Side-chain replacements in a minibinder against an immunoglobulin V-set domain

The target was an immunoglobulin V-set domain-containing protein from Boreoeutheria, with this sequence: MEPPSAPPRGGHVPWQELLLAVSLLTFWNPPTTAELTVESVPPNAAEGKDVLLRVHRLPGDLVGLSWFRGASIAPSRQILSYVVDTQVTIPGPAHSGRETIYPNGSLLFQRVTLNDTGNYTLQIVRRDVEVEEVTGQLRVFLSRPHLGRAEPGPSPETQHGQHVKVPSPLAK

The starting design was a minibinder of 73 residues: SLSLQEAFKYFLILFIRAARTNEDPDDIYDEFAELLKDHPDDEIARELLKIFEEFIERVKRKRAAEAEEQENQ

Predicted starting complex, target first:
């Protein structure tokens, strides 16, 4: 009775040895201390929906924080700032009125549009004089538009009345 | 003079300047105190000044420690 022959070429890497190798690498290179990160919830949103830029691992020793439109910091793109000890929220030049900041640093966008797609940067100031930035992404997609015909409005033949401008209908 | 809401917009900006530039921290403190000068009895403004003063003192200690390290190299 011969033992089963081993596969002659390569064969399967045993999962136990793979798990051990991963465990040893984790031990020698422990996971980095969790860093400040931003996650979009949902990751992709249809126009008109709300999106939360959720913050993970916000330090507890903050003076305050600011959200900016874009991947870099500029005062002209500041959306909202929050001062922790006073709980004061300060709108910036890029604030549209559709954003809300939460005490955990997360930023809610209500009724997003395609123009909201892009990068957003959180800047935090810690009490130990450290400043950190992290950039998240907000992705808005066009939900399938209804492709039904635009109804032509009544023709303004008799007068050029003030109509609500409707870009698609053929006003008559 | 600025309203409190308008003055508060500069609060974090001045913190960032103190933390990231070589400006004199006392000059930055004076700039913030000047923004709040017309609100001497406002409790939030006083609390912000206190928080800022403590931060400025931390900036000074951090810079002094860095200067000692350079001398010892």
């Amino acid at each position: 009775m011969e033992p089963p022959s081993a596969p002659p070429r390569g064969g399967h890497v045993p999962w136990q040895e793979l798990l051990l190798a991963v465990s040893l690498l984790t031990f020698w290179n422990p996971p980095t201390t969790a860093e400040l990160t931003v996650e979009s919830v949902p990751p992709n949103a249809a126009e008109g929906k709300d999106v939360l830029l959720r913050v993970h691992r916000l330090p507890g020793d903050l003076v305050g924080l600011s959200w900016f439109r874009g991947a870099s910091i500029a005062p002209s793109r500041q959306i909202l700032s929050y001062v922790v000890d006073t709980q004061v929220t300060i709108p910036g030049p890029a604030h549209s009125g559709r954003e809300t900041i939460y005490p955990n640093g997360s930023l809610l966008f209500q009724r997003v549009t395609l123009n909201d797609t892009g990068n957003y940067t959180l800047q935090i100031v810690r009490r130990d004089v450290e400043v950190e930035e992290v950039t998240g992404q907000l992705r808005v997609f066009l939900s399938r538009p209804h492709l039904g015909r635009a109804e032509p409005g009544p023709s303004p033949e008799t007068q050029h009345g003030q109509h609500v401008k409707v870009p698609s209908p053929l006003a008559k | 003079s600025l309203s409190l809401q308008e003055a508060f917009k500069y609060f974090l900006i001045l913190f960032i300047r103190a933390a990231r530039t070589n400006e004199d921290p006392d000059d930055i403190y004076d700039e913030f105190a000047e923004l709040l000068k017309d609100h001497p009895d406002d409790e939030i403004a006083r609390e912000l000044l206190k928080i800022f003063e403590e931060f400025i003192e931390r900036v000074k200690r951090k810079r002094a420690a860095e200067a000692e390290e350079q001398e010892n190299q």

The site lay mostly on the target's strands. There Val63, Leu65, Val83, Val88, Ile90, Val125, Val129 and Val131 offered nonpolar surface, with the charged Arg127, Asp128, Glu130 and Glu133 nearby. The binder faced it with its first and third helices, and all replacements were made in the binder. Every structure and outcome here was computed, and none rests on a binding measurement. Each step was compared with the working design, meaning the best design up to that point.

Step 1 combined p.Phe8Trp and p.Phe55Lys. Phe8, in the binder's first helix, had rested on target Ile90, and Phe55, in the third, on target Val63, Val125 and Val129. Of the two designs, the better predicted binder was the working design, by far. The variant could not be placed reliably on the target. A charge among three valines was a plausible cost, although the larger ring at position 8 may also have mattered.

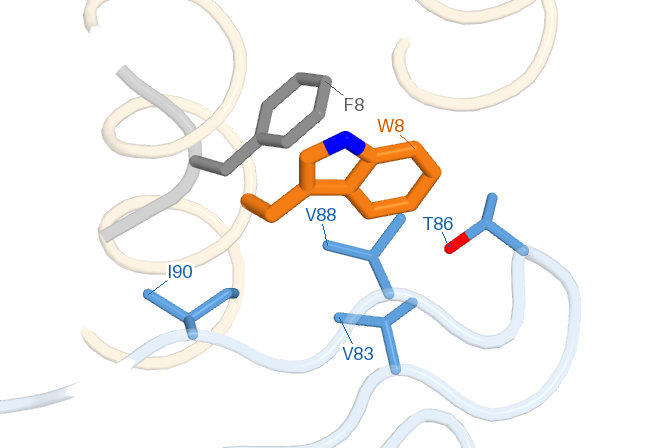
The p.Phe8Trp replacement is overlaid on the working design's pose near target Val83, Thr86, Val88 and Ile90, with the old side chain gray, the new one orange and target residues blue. These views use one predicted model apiece and draw its polar contacts as dashes; the description keeps to bonds found in a majority of the models.

Step 2 paired p.Arg20Asn with p.Phe55Trp. Arg20, in the binder's first helix, had touched target Val131 and formed a salt bridge with target Glu133, while Phe55 had covered the target's valine cluster. The model indicated greatly impaired binding. No dependable arrangement emerged, but asparagine could not have kept the salt bridge, and tryptophan may have been too bulky.

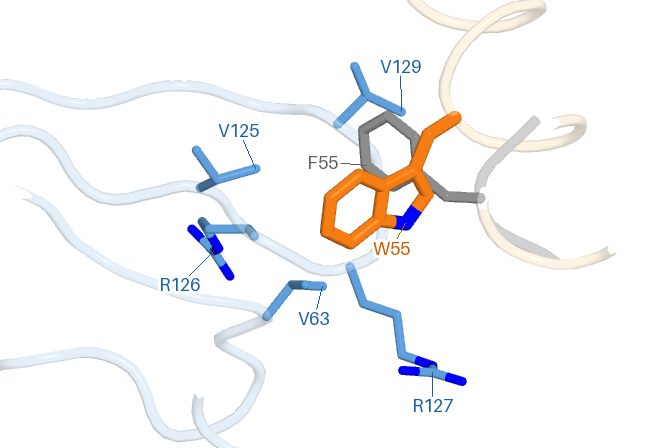
The p.Phe55Trp replacement is shown with target Val63, Val125 and Val129.

Step 3 made p.Phe55His and p.Val59Thr, a helical turn apart, where both old residues had touched target Val129. Predicted binding suffered badly, and the variant's position was uncertain. Both replacements roughly preserved shape while adding polarity, which suggested that this patch needed nonpolar partners.

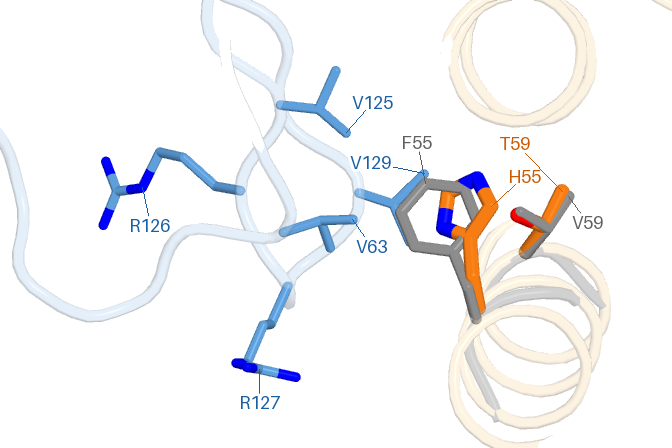
The p.Phe55His and p.Val59Thr replacements are overlaid near target Val63, Val125 and Val129.

Step 4 joined p.Phe8Ile to p.Lys62Tyr. Binder Phe8 had met target Ile90, and Lys62, in the third helix, had lain against target Val129 while forming a salt bridge with target Glu130. The working design was expected to be much the better binder of the two. No reliable complex was available to show whether the lost ring or the lost charge mattered more.

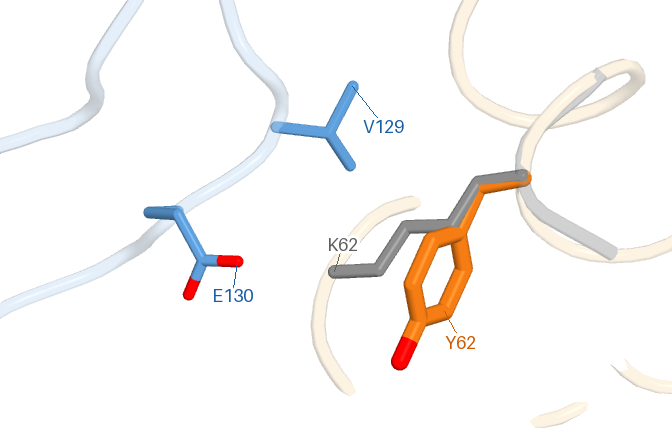
The p.Lys62Tyr replacement is overlaid near target Val129 and Glu130.

Step 5 altered the same contacts, with target Ile90, Val129 and Glu130, through p.Phe8Trp and p.Lys62Glu. The computed result was severely impaired binding, with no settled placement. Glutamate would have faced a like charge in target Glu130, making repulsion a reasonable explanation, though the tryptophan's share remained unknown.

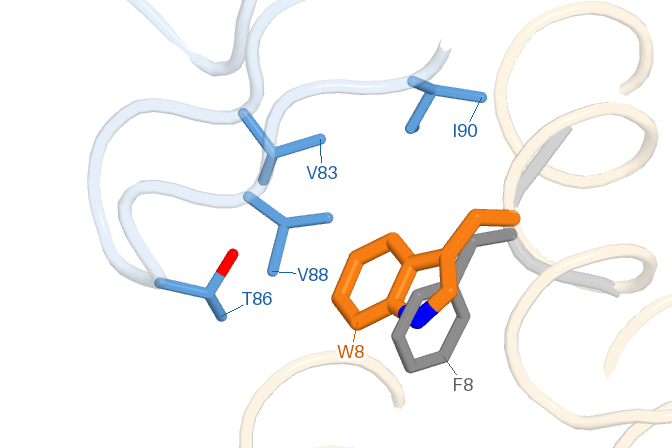
The p.Phe8Trp replacement is overlaid near target Val83, Thr86, Val88 and Ile90.

Step 6 made p.Phe55Trp alone, changing the ring that had covered target Val63, Val125 and Val129. Modelled binding suffered, and the new contacts could not be trusted. Since tryptophan is also aromatic and largely nonpolar, the position seemed to select for size and shape as well as hydrophobicity.

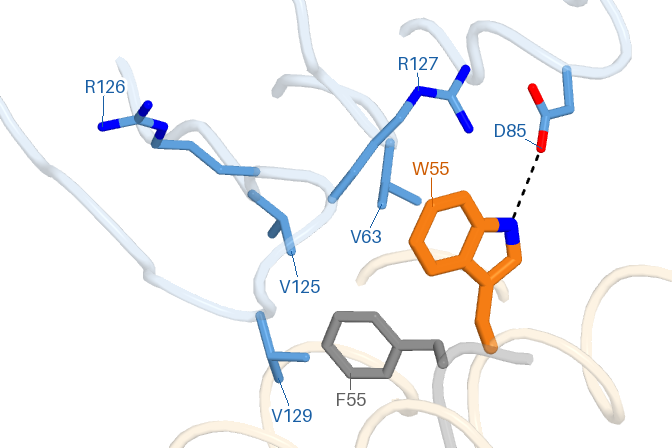
The p.Phe55Trp replacement is shown with target Val63, Asp85, Val125 and Val129.

Step 7 made p.Lys62Tyr alone, at the lysine that had reached target Val129 and Glu130. Of the two, the working design was by far the better predicted binder. The variant had no well-defined fit, plausibly because tyrosine could not supply the salt bridge. This replacement was enough to account for step 4, which therefore said little about position 8.

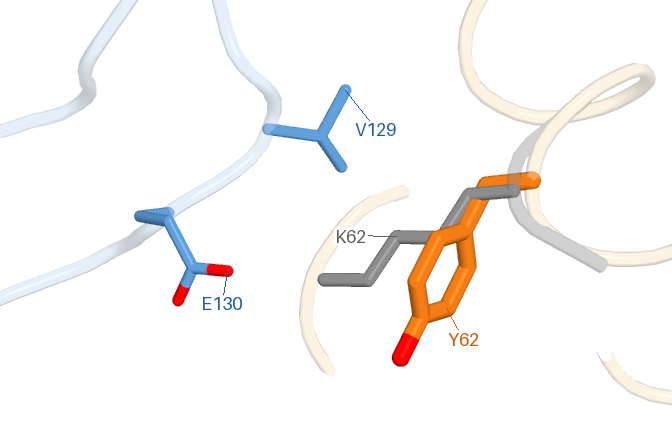
The p.Lys62Tyr replacement is overlaid beside target Val129 and Glu130.

Step 8 introduced p.Lys9Gln and p.Ile13Arg in the first helix. Lys9 had leaned on target Ile90, and Ile13 had only grazed target Gln78. The model indicated greatly improved binding, and the variant became the working design. Binder Gln9 formed a hydrogen bond to the backbone of target Pro91 and lay against target Gly92, while binder Arg13 rested on target Pro75. An amide suits exposed backbone, and arginine has a long reach, so engaging these loops probably helped. Neither replacement could be credited alone.

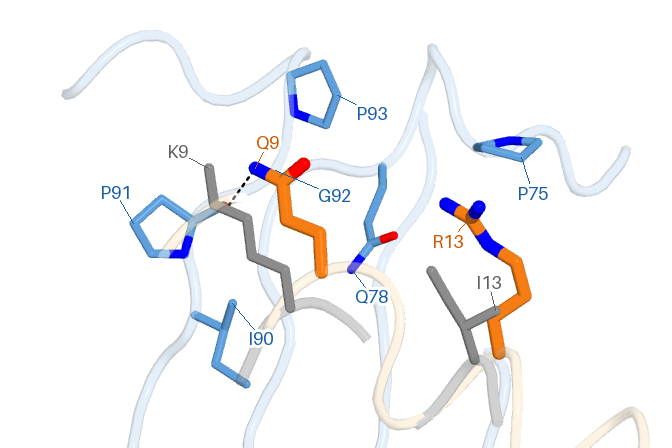
The p.Lys9Gln and p.Ile13Arg replacements are shown with target Pro75, Gln78, Ile90, Pro91 and Gly92.

Step 9 combined p.Arg20Tyr and p.Phe55Glu. The arginine had engaged target Val131 and Glu133, and the phenylalanine the target's valine cluster. Binding was predicted to suffer heavily, and no credible geometry resulted. Burying a carboxylate among valines was probably costly, and the loss of the salt bridge may have added to it.

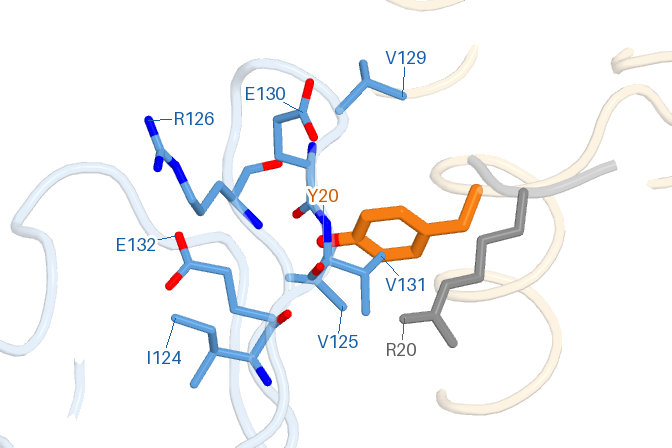
The p.Arg20Tyr replacement is overlaid near target Val125, Val129, Glu130 and Val131.

Step 10 paired p.Gln9Met with p.Arg58Tyr. Binder Gln9 had bonded to the backbone of target Pro91, and Arg58, in the third helix, had touched target Arg127 despite their like charges. The comparison strongly favored the working design as the better predicted binder. The variant's contacts were unresolved. Methionine could not have made the amide's hydrogen bond, but a poor fit of the tyrosine was also possible.

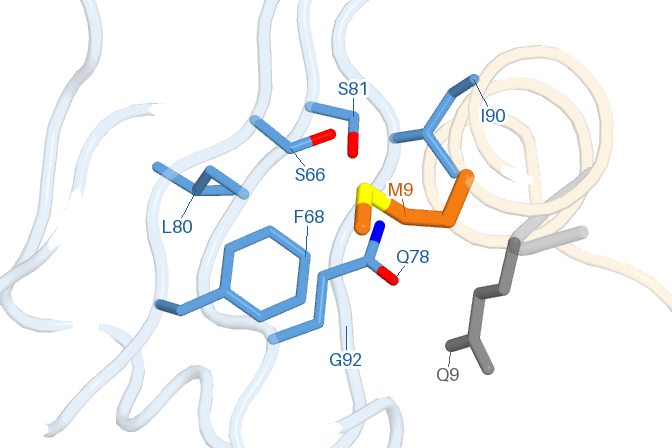
The p.Gln9Met replacement is overlaid near target Ser66, Gln78, Ile90 and Gly92.

Step 11 made p.Ile16Val in the first helix, where isoleucine had touched target Gln123, Val125 and Val131. The computed result was improved binding, and the replacement was carried forward. The valine retained only the contact with target Val131, so the contacts did not explain the gain. The shorter side chain may have relieved crowding.

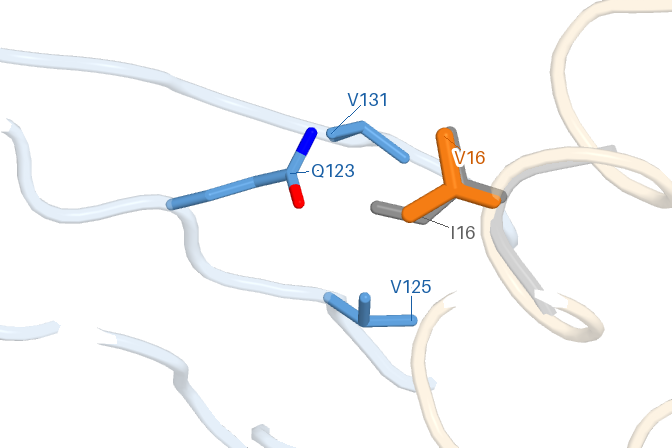
The p.Ile16Val replacement is shown with target Gln123, Val125 and Val131.

Step 12 made p.Leu4Ile near the start of the first helix, where leucine had no lasting contact with the target. Predicted binding was essentially unaffected, and the working design kept Leu4. Isoleucine found no steady partner either, which probably explained the indifference.

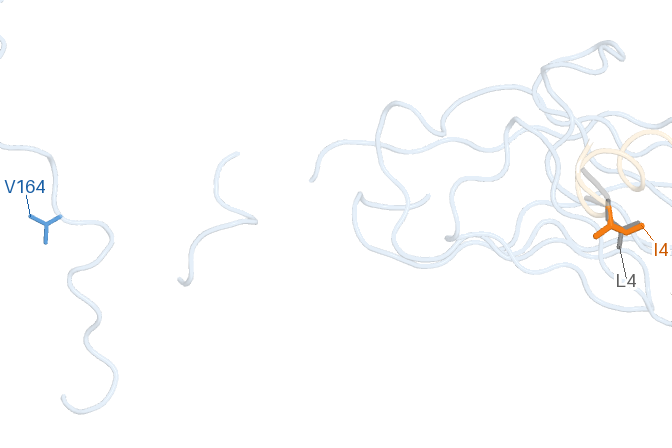
The p.Leu4Ile replacement is shown with target Val164.

Step 13 combined p.Phe15Leu in the first helix with p.Leu48His in the third. Phe15 had pressed on target Val63 and Val125, and Leu48 on target Val83. Of the two designs, the better predicted binder was the variant, which became the working design. Binder Leu15 only brushed those first two valines, whereas His48 lay against target Val83, Thr86 and Val88 and formed a hydrogen bond to the threonine.

Other contacts shifted too. Binder Phe11 reached target Val63, binder Leu12 reached target Val125, and binder Arg20 bonded to the backbone of target Val131. Binder Ile44 and Glu47 lost touch with target Val88 and Thr86, respectively, and binder Lys62 lost a hydrogen bond to the backbone of target Val129. Histidine may have suited a patch mixing valines with a hydroxyl, and the smaller residue at 15 may have let the helices resettle, but their effects were not separated.

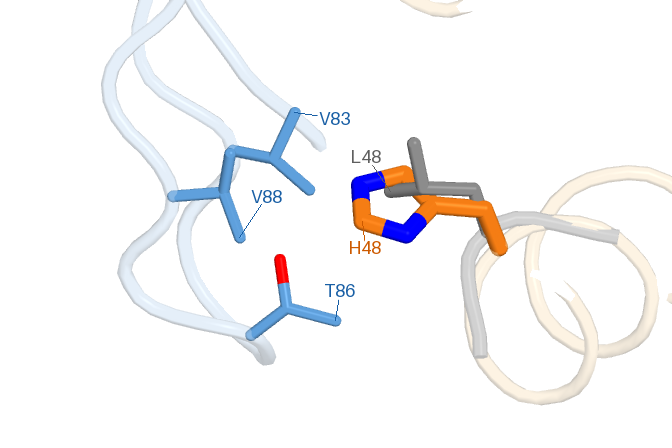
The p.Leu48His replacement is shown with target Val83, Thr86 and Val88.

Step 14 made p.Phe55Trp and p.Lys62Met, at the ring on the target's valine cluster and the lysine paired with target Glu130. The model indicated greatly impaired binding and gave no trustworthy complex. Methionine resembles the lysine stem without its charge, so a missing salt bridge probably compounded the cost of the larger ring.

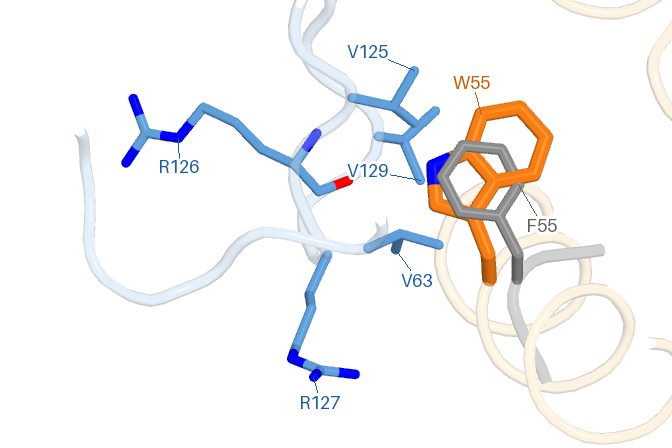
The p.Phe55Trp replacement is overlaid near target Val63, Val125 and Val129.

Step 15 joined p.Gln5Glu to p.Val59Leu. Gln5, in the binder's first helix, had touched target Pro91, and binder Val59 had touched target Val129. Modelled binding was about the same, and neither replacement was kept. Both new residues held the same partners, and binder Leu15 settled against target Val125. These similar side chains apparently did the same jobs.

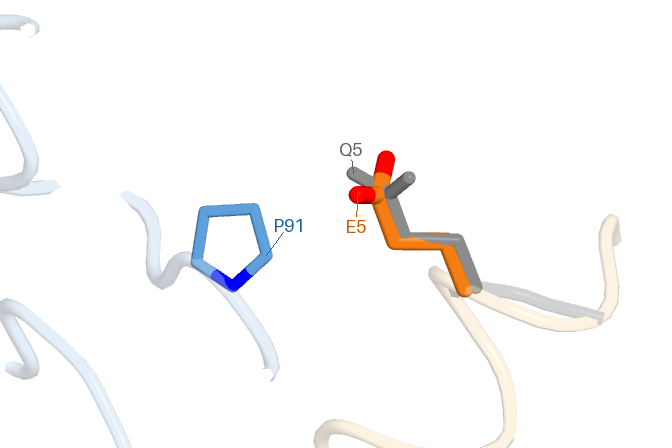
The p.Gln5Glu replacement is shown with target Pro91.

Step 16 combined p.Arg20Asn and p.Arg58Val. The first arginine had held target Val131 and Glu133, and the second had sat against target Arg127. Neither design was clearly the better predicted binder, so the working design stayed. Binder Asn20 scarcely reached target Val131, but Val58 met target Asp128 and Val129, and binder Lys62 bonded to the backbone of target Asp128. Removing a like-charge pairing may have offset the lost salt bridge, or both may have mattered little.

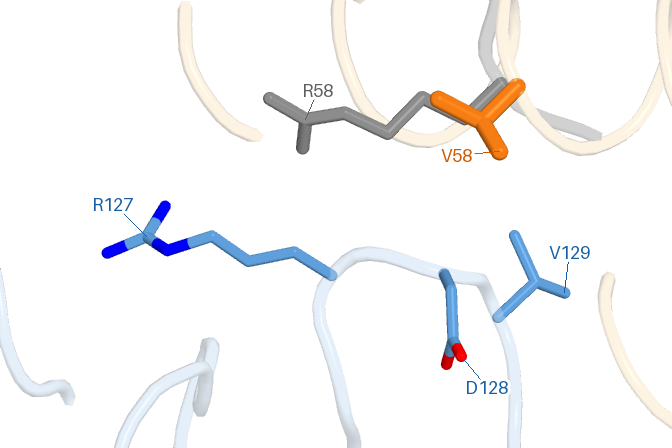
The p.Arg58Val replacement is shown with target Arg127, Asp128 and Val129.

Step 17 paired p.Ala19Val with p.Arg58Glu. Ala19, in the binder's first helix, had lightly touched target Val129 and Val131, and binder Arg58 had adjoined target Arg127. The computed result was essentially unaltered binding, and the pair was not retained. Binder Val19 fitted against both valines, while Glu58 touched target Val129 without forming a salt bridge to target Arg127. Binder Leu15 gained contact with target Val125, and binder Arg20 lost its hydrogen bond to target Val131, so gains and losses may have cancelled.

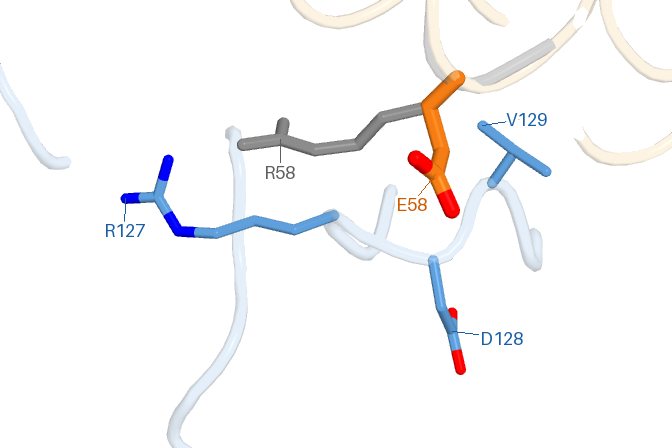
The p.Arg58Glu replacement is shown with target Arg127, Asp128 and Val129.

Step 18 made p.Arg13His and p.Ala19Ser. The arginine had rested on target Pro75, and the alanine had skimmed target Val129 and Val131. Predicted binding was largely unaffected, and the working design stood. Binder His13 kept the proline contact, Ser19 bonded to the backbone of target Val129, and binder Leu15 met target Val125. The new hydrogen bond may merely have replaced one to water.

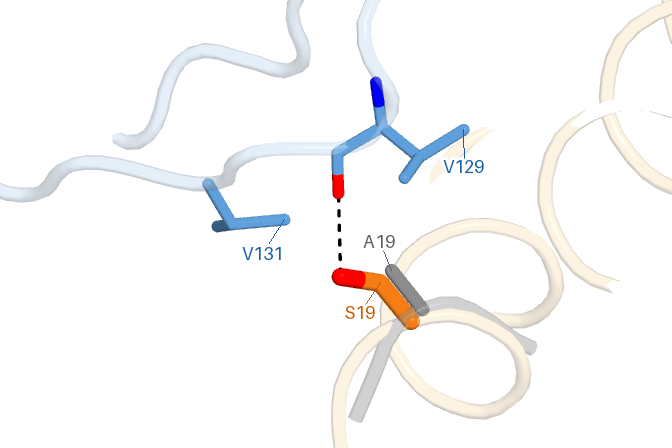
The p.Ala19Ser replacement is shown with target Val129 and Val131.

The best design overall was that of step 13, predicted to bind far better than the start and modelled with a confident interface. It carried p.Lys9Gln, p.Ile13Arg, p.Phe15Leu, p.Ile16Val and p.Leu48His: SLSLQEAFQYFLRLLVRAARTNEDPDDIYDEFAELLKDHPDDEIAREHLKIFEEFIERVKRKRAAEAEEQENQ

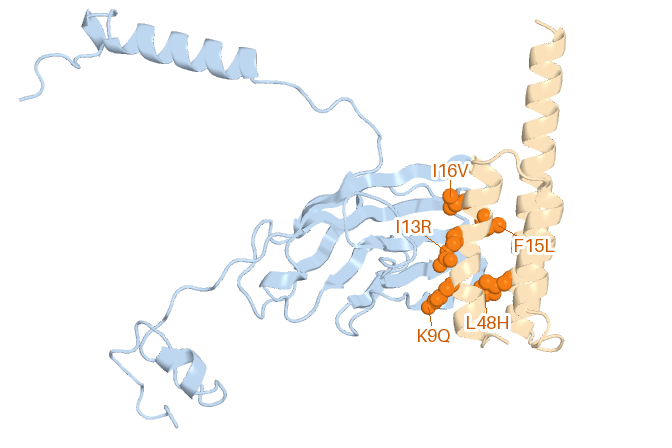
The whole final complex is shown with the target pale blue, the binder pale orange and the side chains that differ from the start as orange spheres.

The predictions favored a closely sized nonpolar center. On the binder's third helix, this meant phenylalanine at 55 over target Val63, Val125 and Val129, with valine or leucine at 59. On the first helix, binder Phe8 covered target Ile90, binder Phe11 covered target Val63 and Val83, and binder Leu12 covered target Gly64, Leu65 and Val125, although none of these three was tested alone. Valine was preferred to isoleucine at 16.

Around that center, the predictions favored lysine at 62 for target Glu130, glutamine at 9 for the backbone of target Pro91 together with arginine at 13 on target Pro75, and histidine at 48 for target Thr86 together with leucine at 15. Binder Arg20 supplied a salt bridge to target Glu133, but that position, like 4, 5, 13, 19 and 58, accepted some change in the combinations tried. The choices to avoid were a larger, polar or charged residue at 55 and loss of the positive charge at 62, since every variant with either was predicted to bind worse.